The binder covered a patch of Ribonuclease HI from Methanomicrobiales made up of one face of a helix and the loops and strands beside it. Along the helix, a proline, a tryptophan, a methionine and a leucine formed a hydrophobic strip, bordered by arginines and a glutamate.

Target sequence: MSPVLETDGHEDWQVMRGMVLHGYTDGASRGNPGQAACACVLVDTDGKVVATVARVIGIRTNNEAEYQAVIDALNTAGALSATRITVCSDSQLVVRQLRGEYRVRKAHLLELHARVKDLERQFLSVEYRSVGRSDPWIRMADRLCNEALDSANT

The binder was a nanobody of 119 residues, which began as: QVQLQESGGGLVQAGGSLRLSCAASGSISSLNFMGWYRQAPGKLRELVAAIYNDGITNYADSVKGRFTISRDNAKNTVYLQMNSLKAEDTAVYYCNALRIRRGQLDQYWGQGTQVTVSS

Folding the sequences together gives this model.
């Protein structure tokens, strides 16, 4: 016997099970390795932006920047008391590594991967999705990265 | 400071058409993204169509071939032409805009306009 919820639906679900977020991440490096930035945009189930992070991170590879963007998304979502997060990235490599489908062999990526796995413990659910470069939120994260890099040059 | 005002909603028969408008105060050409979301009762808000400042468009699969988004920069207005409307298109339609400047992302929402498709 399954109860049927008799509410307006959406808002009551969020209150009962906590905040559900999508985190759209991008990492950028000008050179590989090179001057790098990471960004994330956290969006709730209504499409509302609840947080953004964009920052330069020093000399990094592209993959390091992508991992740092995931770390920033999980830290920020945890600080907002989100209970569920889907992390969306256009890096198929990073998504597959975080889903356990590819091994992580390089030491510096192993450290970042372990950090992500520790941060996952804050949540009831963490999912990783590969999304296309035309995704609206991925385009916004990419722009935030590039603006962070441009500002650091001045 | 972008303010969005939707118009053009209403009651329409299945198979019919409506054109939604979203007027922005300020310059639409300075926005990175304008788009339409919709929310039916008891459902999550979903992206319907988007247009970027470079002219690229994006559509939800459920509306491809039926809906067209367009932009008139001189009027700071985006339009959603909705053809071949179905009962499942019934929802409140919200205009949404994003601006990124100096590392800051701003999001703007309209009040919403009701679209009701009767069978």
């Amino acid at each position: 016997m399954s109860p049927v919820l008799e509410t307006d639906g959406h808002e009551d679900w969020q209150v009962m099970r906590g905040m559900v977020l999508h985190g759209y991440t991008d990492g950028a490096s000008r050179g590989n390795p090179g001057q790098a930035a990471c960004a994330c945009v956290l969006v709730d189930t209504d499409g509302k932006v609840v947080a953004t992070v964009a920052r330069v991170i020093g000399i990094r590879t592209n993959n390091e920047a992508e991992y740092q963007a995931v770390i920033d998304a999980l830290n920020t979502a945890g600080a907002l008391s989100a209970t569920r997060i889907t992390v969306c990235s256009d890096s198929q490599l990073v998504v597959r590594q975080l889903r356990g489908e590819y091994r992580v062999r390089k030491a510096h990526l192993l450290e970042l991967h372990a950090r992500v796995k520790d941060l996952e413990r804050q949540f009831l659910s963490v999912e990783y999705r590969s999304v296309g470069r035309s995704d609206p939120w991925i385009r916004m994260a990419d722009r935030l990265c590039n603006e962070a890099l441009d500002s650091a040059n001045t | 400071q972008v303010q969005l005002q939707e118009s053009g909603g209403g009651l329409v028969q299945a198979g019919g058409s409506l054109r939604l408008s979203c007027a922005a105060s300020g310059s639409i050409s300075s926005l990175n993204f304008m788009g339409w979301y919709r929310q039916a009762p008891g459902k999550l808000r979903e992206l319907v169509a988007a247009i970027y400042n470079d002219g690229i468009t994006n559509y939800a699969d459920s509306v491809k071939g039926r809906f067209t988004i367009s932009r008139d920069n001189a009027k700071n207005t985006v339009y959603l032409q909705m053809n071949s409307l179905k009962a499942e298109d019934t929802a409140v339609y919200y205009c949404n805009a994003l601006r990124i400047r100096r590392g800051q992302l701003d999001q703007y929402w309209g009040q919403g306009t009701q679209v009701t498709v009767s069978s």

Residues are numbered sequentially along each chain, without an antibody numbering scheme. All structures and binding effects here were computed, so experiments might tell a different story.

At the start, the nanobody's binding loops, CDR1, CDR2 and CDR3, all met the target helix between P136 and E147. CDR3 and part of the framework also reached the target loop running from T45 to V49. A script chose the substitutions and applied them to the best design so far, called the baseline.

## Design 1: I100F

Predicted binding after I100F was weaker. In CDR3, I100 had nestled against M140, R143 and L144 on the target helix, but the phenylalanine variant could not be placed on the target with confidence. A rigid aromatic ring may have been too bulky for that spot. The starting sequence remained the baseline.

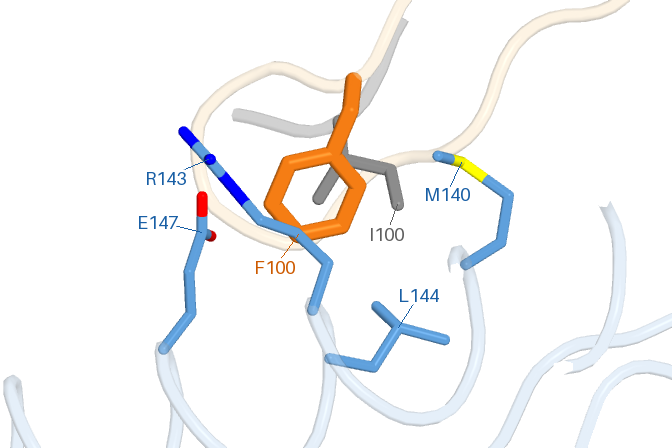
I100F, with the old side chain in gray, the new one in orange, and target residues M140, R143, L144 and E147 in blue. Only one of the repeated predictions is pictured each time, with dashes for its possible hydrogen bonds; some don't hold up in repeat predictions, and the text doesn't count them.

## Design 2: L98V and I100V

Against the target, the variant with L98V and I100V was predicted to perform better than the baseline. Both substitutions shortened a CDR3 side chain while keeping it hydrophobic. V98 touched the target's W137 and M140, as the leucine had, while V100 kept R143 and L144 and let go of M140.

Elsewhere, binder F33 reached target W137, and binder N58 gained a hydrogen bond to target S134. Smaller side chains may have let the nanobody settle more snugly, though neither substitution can be credited alone. Both were carried forward.

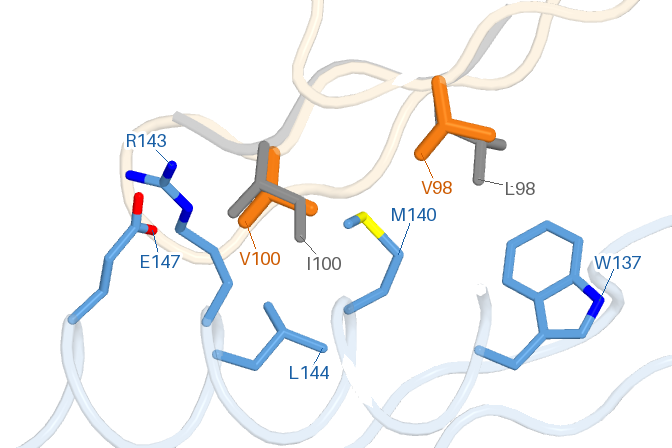
L98V and I100V beside target residues W137, M140, R143, L144 and E147.

## Design 3: Y52R

The binder was next modified through Y52R, and its predicted affinity fell steeply. Y52 in CDR2 had rested on the target's P136 and R139 and made a hydrogen bond to the backbone of S134. With arginine, no reliable binding arrangement emerged. Trading a largely nonpolar ring for a positive charge next to target R139 was a plausible cause, and the substitution was dropped.

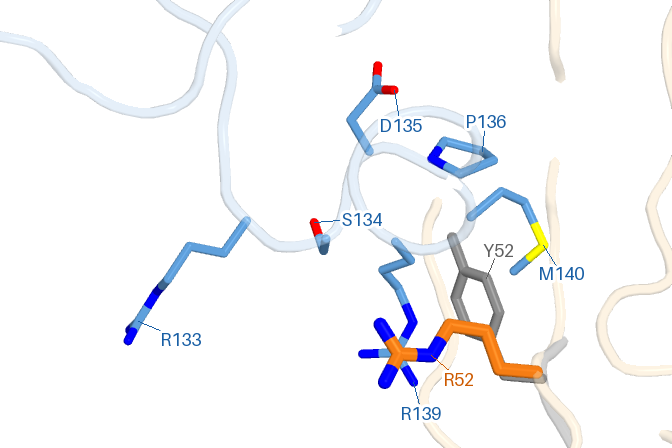
Y52R, laid onto the earlier design's pose, near target residues including S134, P136 and R139.

## Design 4: F33R

With F33R, the modelled association with the target seemed to deteriorate sharply. F33 in CDR1 had covered target P136, W137 and M140, the heart of the hydrophobic strip, and the variant's position on the target was uncertain. Burying a charged group against such residues is costly, which probably made arginine a poor match. The baseline kept F33.

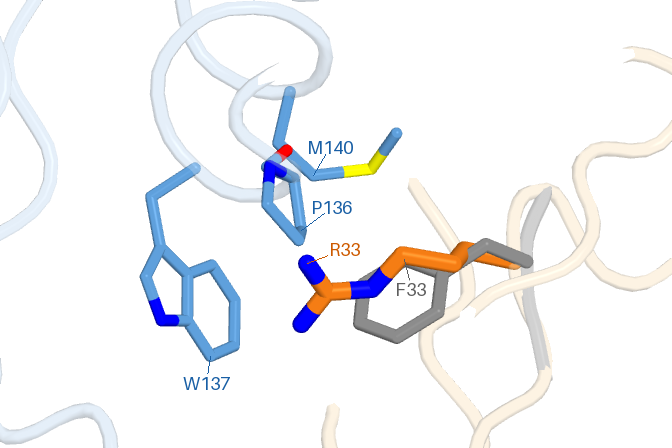
F33R, superimposed on the earlier design's pose, with target residues P136, W137 and M140.

## Design 5: N53V

The predicted effect of N53V on binding, judged against the baseline, was an improvement. Neither asparagine nor valine made a consistent contact with the target from this CDR2 position, so the contacts do not explain the gain. Valine restricts the backbone more than asparagine does and might have influenced the loop's shape, but that is a guess. V53 joined the baseline.

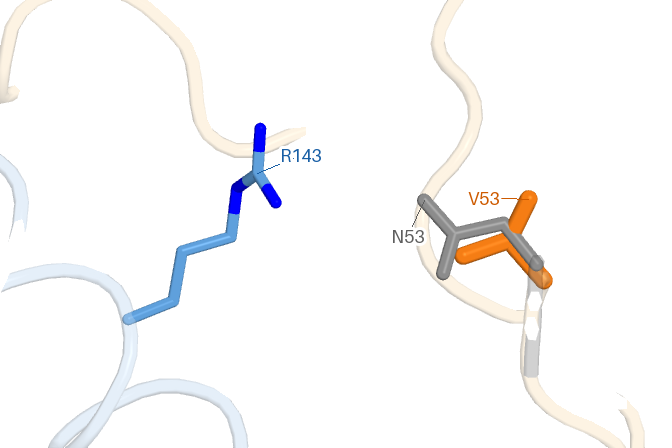
N53V, shown with target residue R143.

## Design 6: Y52R

Y52R, now alongside V53, gave a much worse predicted binder. In this baseline, Y52 lay against target P136, R139 and M140 and still bonded to the backbone of S134. Arginine again left the complex without a convincing structure, suggesting that the change next door had done nothing to make a positive charge welcome. The baseline was unchanged.

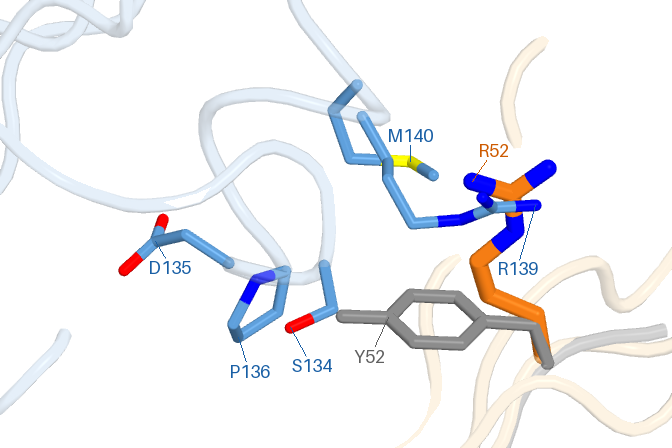
Y52R, overlaid on the earlier design's pose, among target residues S134, D135, P136, R139 and M140.

## Design 7: V100A

Binding after V100A was computed to be weaker. In the current baseline, V100 touched target M140, R143 and L144, whereas alanine reached only R143. Binder L105 gained target L144 and lost target V49. New hydrogen bonds ran from binder R45 to the backbone of target D46, and from the backbone of binder G103 to target T52.

These adjustments apparently did not make up for the lost hydrophobic packing. Taken with I100F, the result suggested that position 100 suited a medium-sized side chain. V100 stayed.

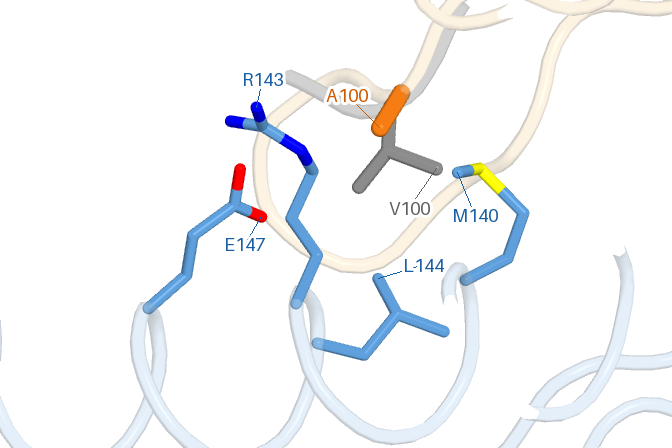
V100A facing target residues M140, R143, L144 and E147.

## Design 8: D54Y

The D54Y variant performed far worse than the baseline in the prediction. D54 in CDR2 had formed a salt bridge with target R139, and once it was replaced, no dependable placement was found. Tyrosine both removes the negative charge and adds bulk, and either could have been responsible. The aspartate was retained.

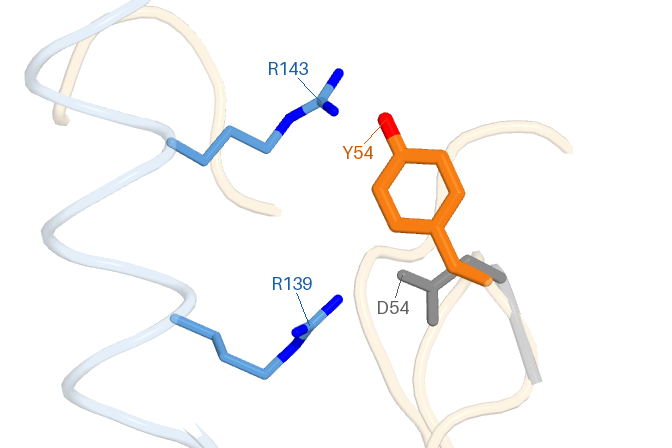
D54Y, laid onto the earlier design's pose, with target residues R139 and R143.

## Design 9: N32R and V98S

N32R and V98S modified the binder together, and its expected affinity dropped a long way. N32 in CDR1 had touched target M140, and V98 in CDR3 had sat against target W137 and M140. How the variant would bind was unclear.

Arginine may have been repelled by target R143, while serine would have offered a small polar group to a hydrophobic surface. The two effects could not be separated, and neither substitution was kept.

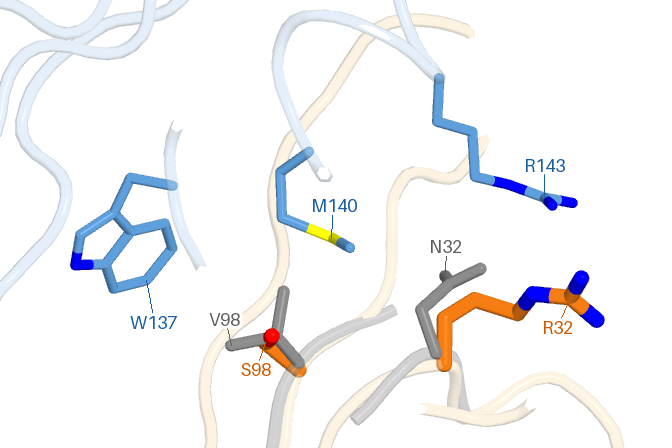
N32R and V98S, superimposed on the earlier design's pose, near target residues W137, M140 and R143.

## Design 10: N32D

With N32D, the predicted association seemed to hold about steady. Aspartate preserved the contact with target M140 and added a salt bridge to target R143. Charged groups must shed some of their surrounding water to pair up, and that cost may have cancelled the attraction. With no clear gain, the baseline kept N32.

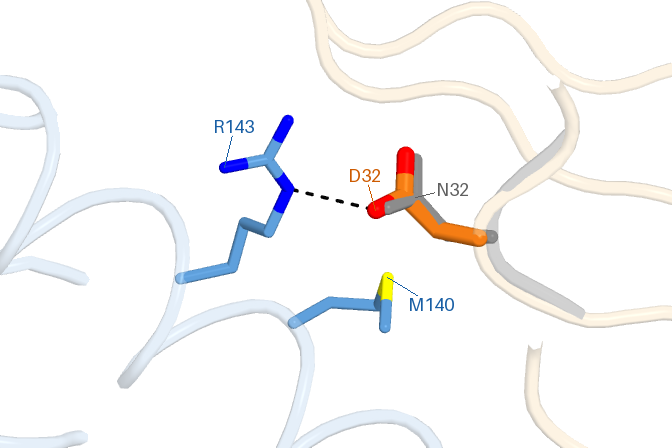
N32D next to target residues M140 and R143.

## Design 11: Y52N

The effect of Y52N on modelled binding was a large reduction relative to the baseline. Where tyrosine had engaged target P136, R139, M140 and the backbone of S134, asparagine gave no trustworthy complex. Because asparagine is neutral, charge repulsion could not be the whole story at this position. The loss of nonpolar surface offered an explanation that also fitted arginine. The substitution was discarded.

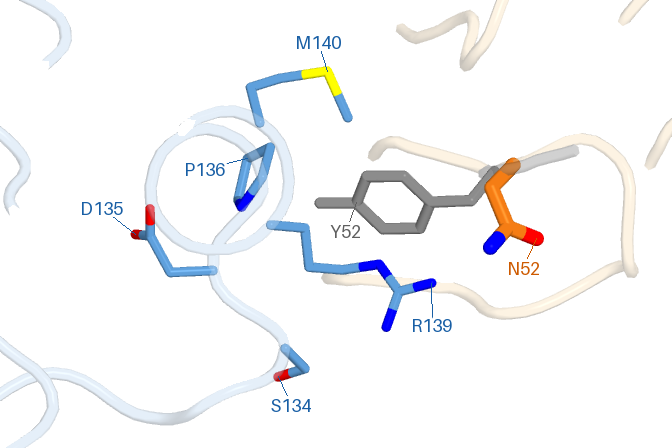
Y52N, overlaid on the earlier design's pose, with target residues S134, D135, P136, R139 and M140.

## Design 12: V100H and R101K

V100H with R101K made for a far worse binder, according to the prediction. In CDR3, V100 had pressed against target M140, R143 and L144, while R101 only grazed target E147. The variant could not be positioned reliably. A polar ring at position 100 looked the likelier problem, given the result with phenylalanine, but neither substitution was tested alone. Both were left behind.

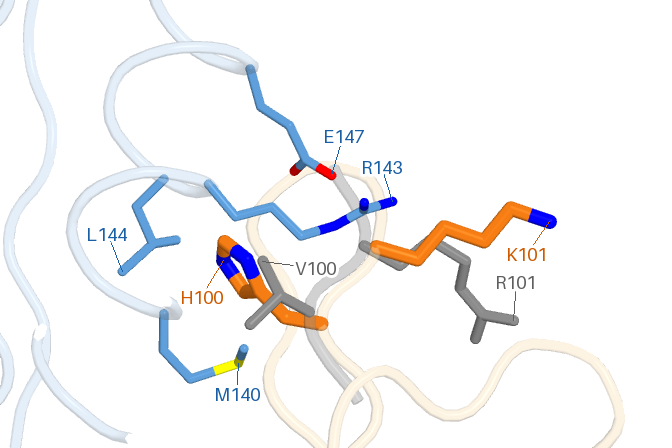
V100H and R101K, laid onto the earlier design's pose, beside target residues M140, R143, L144 and E147.

## Design 13: G103N

Predicted binding after G103N was much weaker. G103 in CDR3 had used its backbone to form a hydrogen bond with target E147, and the asparagine variant had no well-defined fit. Glycine can adopt backbone angles and enter spaces that are difficult for other residues, so a side chain may have distorted or crowded the loop. The glycine stayed.

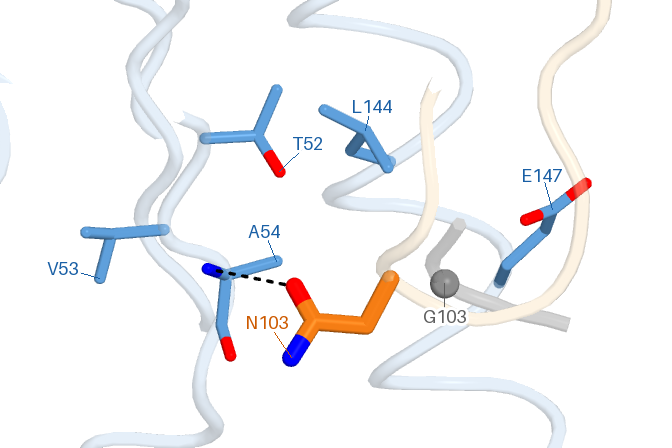
G103N with target residues T52, V53, A54, L144 and E147.

## Design 14: N32H

Against the target, the N32H variant was predicted to do worse than the baseline. Histidine kept asparagine's contact with target M140, and it also leaned on target R143 and formed a hydrogen bond with it. These contacts do not account for the decline, a reminder that a busier interface need not be a better one. N32 was retained.

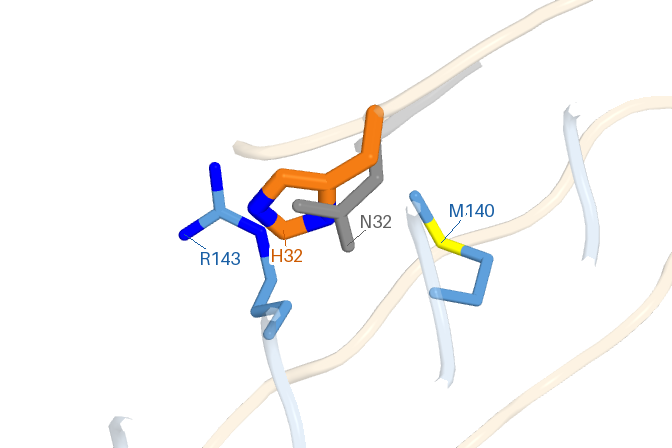
N32H beside target residues M140 and R143.

## Design 15: Y52L

When the binder was modified through Y52L, its predicted affinity rose greatly. Leucine kept the packing against target R139 but gave up tyrosine's contacts with P136 and M140, along with the hydrogen bond to the S134 backbone. Nearby, binder I56 came into contact with target S134.

The tyrosine's hydrogen bond was evidently dispensable. Set beside the arginine and asparagine results, this suggested that position 52 favored a hydrophobic side chain, with compact leucine perhaps fitting the nonpolar stem of target R139 better than a ring did. L52 entered the baseline.

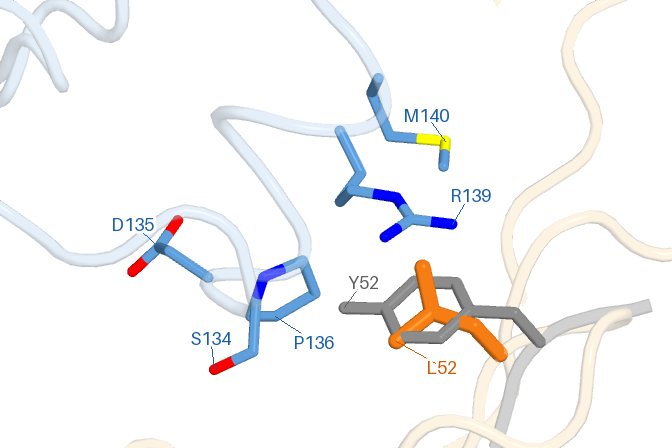
Y52L among target residues S134, D135, P136, R139 and M140.

## Design 16: V53N and D54G

With V53N and D54G, the computed association appeared to deteriorate severely. Position 53 had no lasting target contact before or after. Glycine at 54 lost the salt bridge to target R139 and put nothing in its place, and over in CDR3, the backbone of R102 lost its hydrogen bond to target E147.

The result agreed with D54Y in pointing to the value of the salt bridge. However, V53N also undid an earlier gain, so the blame could not be assigned to either substitution alone. Neither was carried forward.

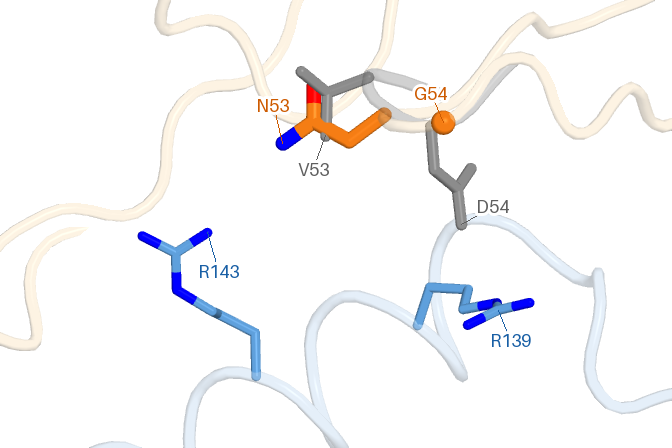
V53N and D54G with target residues R139 and R143.

## What this target wants from a binder

The best design overall was design 15, which carried Y52L, N53V, L98V and I100V. It was predicted to bind far better than the starting nanobody, and its interface was modelled with confidence.

Final sequence: QVQLQESGGGLVQAGGSLRLSCAASGSISSLNFMGWYRQAPGKLRELVAAILVDGITNYADSVKGRFTISRDNAKNTVYLQMNSLKAEDTAVYYCNAVRVRRGQLDQYWGQGTQVTVSS

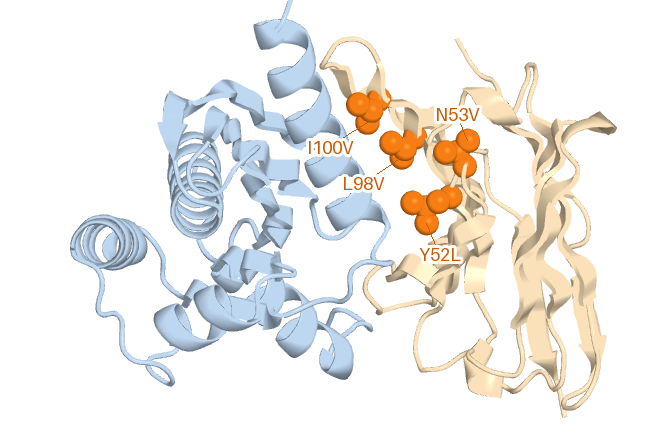
The final complex, with the target in pale blue, the binder in pale orange, and side chains that differ from the start as orange spheres.

The predictions favored well-sized hydrophobic side chains along the target helix: binder F33 over P136, W137 and M140, binder V98 on W137 and M140, and binder V100 on M140, R143 and L144. At target R139, they favored leucine at binder position 52 for packing and aspartate at 54 for a salt bridge. Valine was preferred between them, for reasons the contacts did not reveal.

In CDR3, glycine was favored at 103, where its backbone and that of R102 bonded to target E147. Binder L105, Q107 and several framework residues covered the neighboring loop and strands, though these positions were never varied.

The predictions argued against arginine at binder positions 33 and 52, asparagine at 52 or 103, replacing the aspartate at 54, and either a ring or a side chain as small as alanine at 100. Extra polar contacts from position 32 to target R143 brought no gain. Overall, they favored adjusting the size of nonpolar side chains while preserving the existing salt bridge.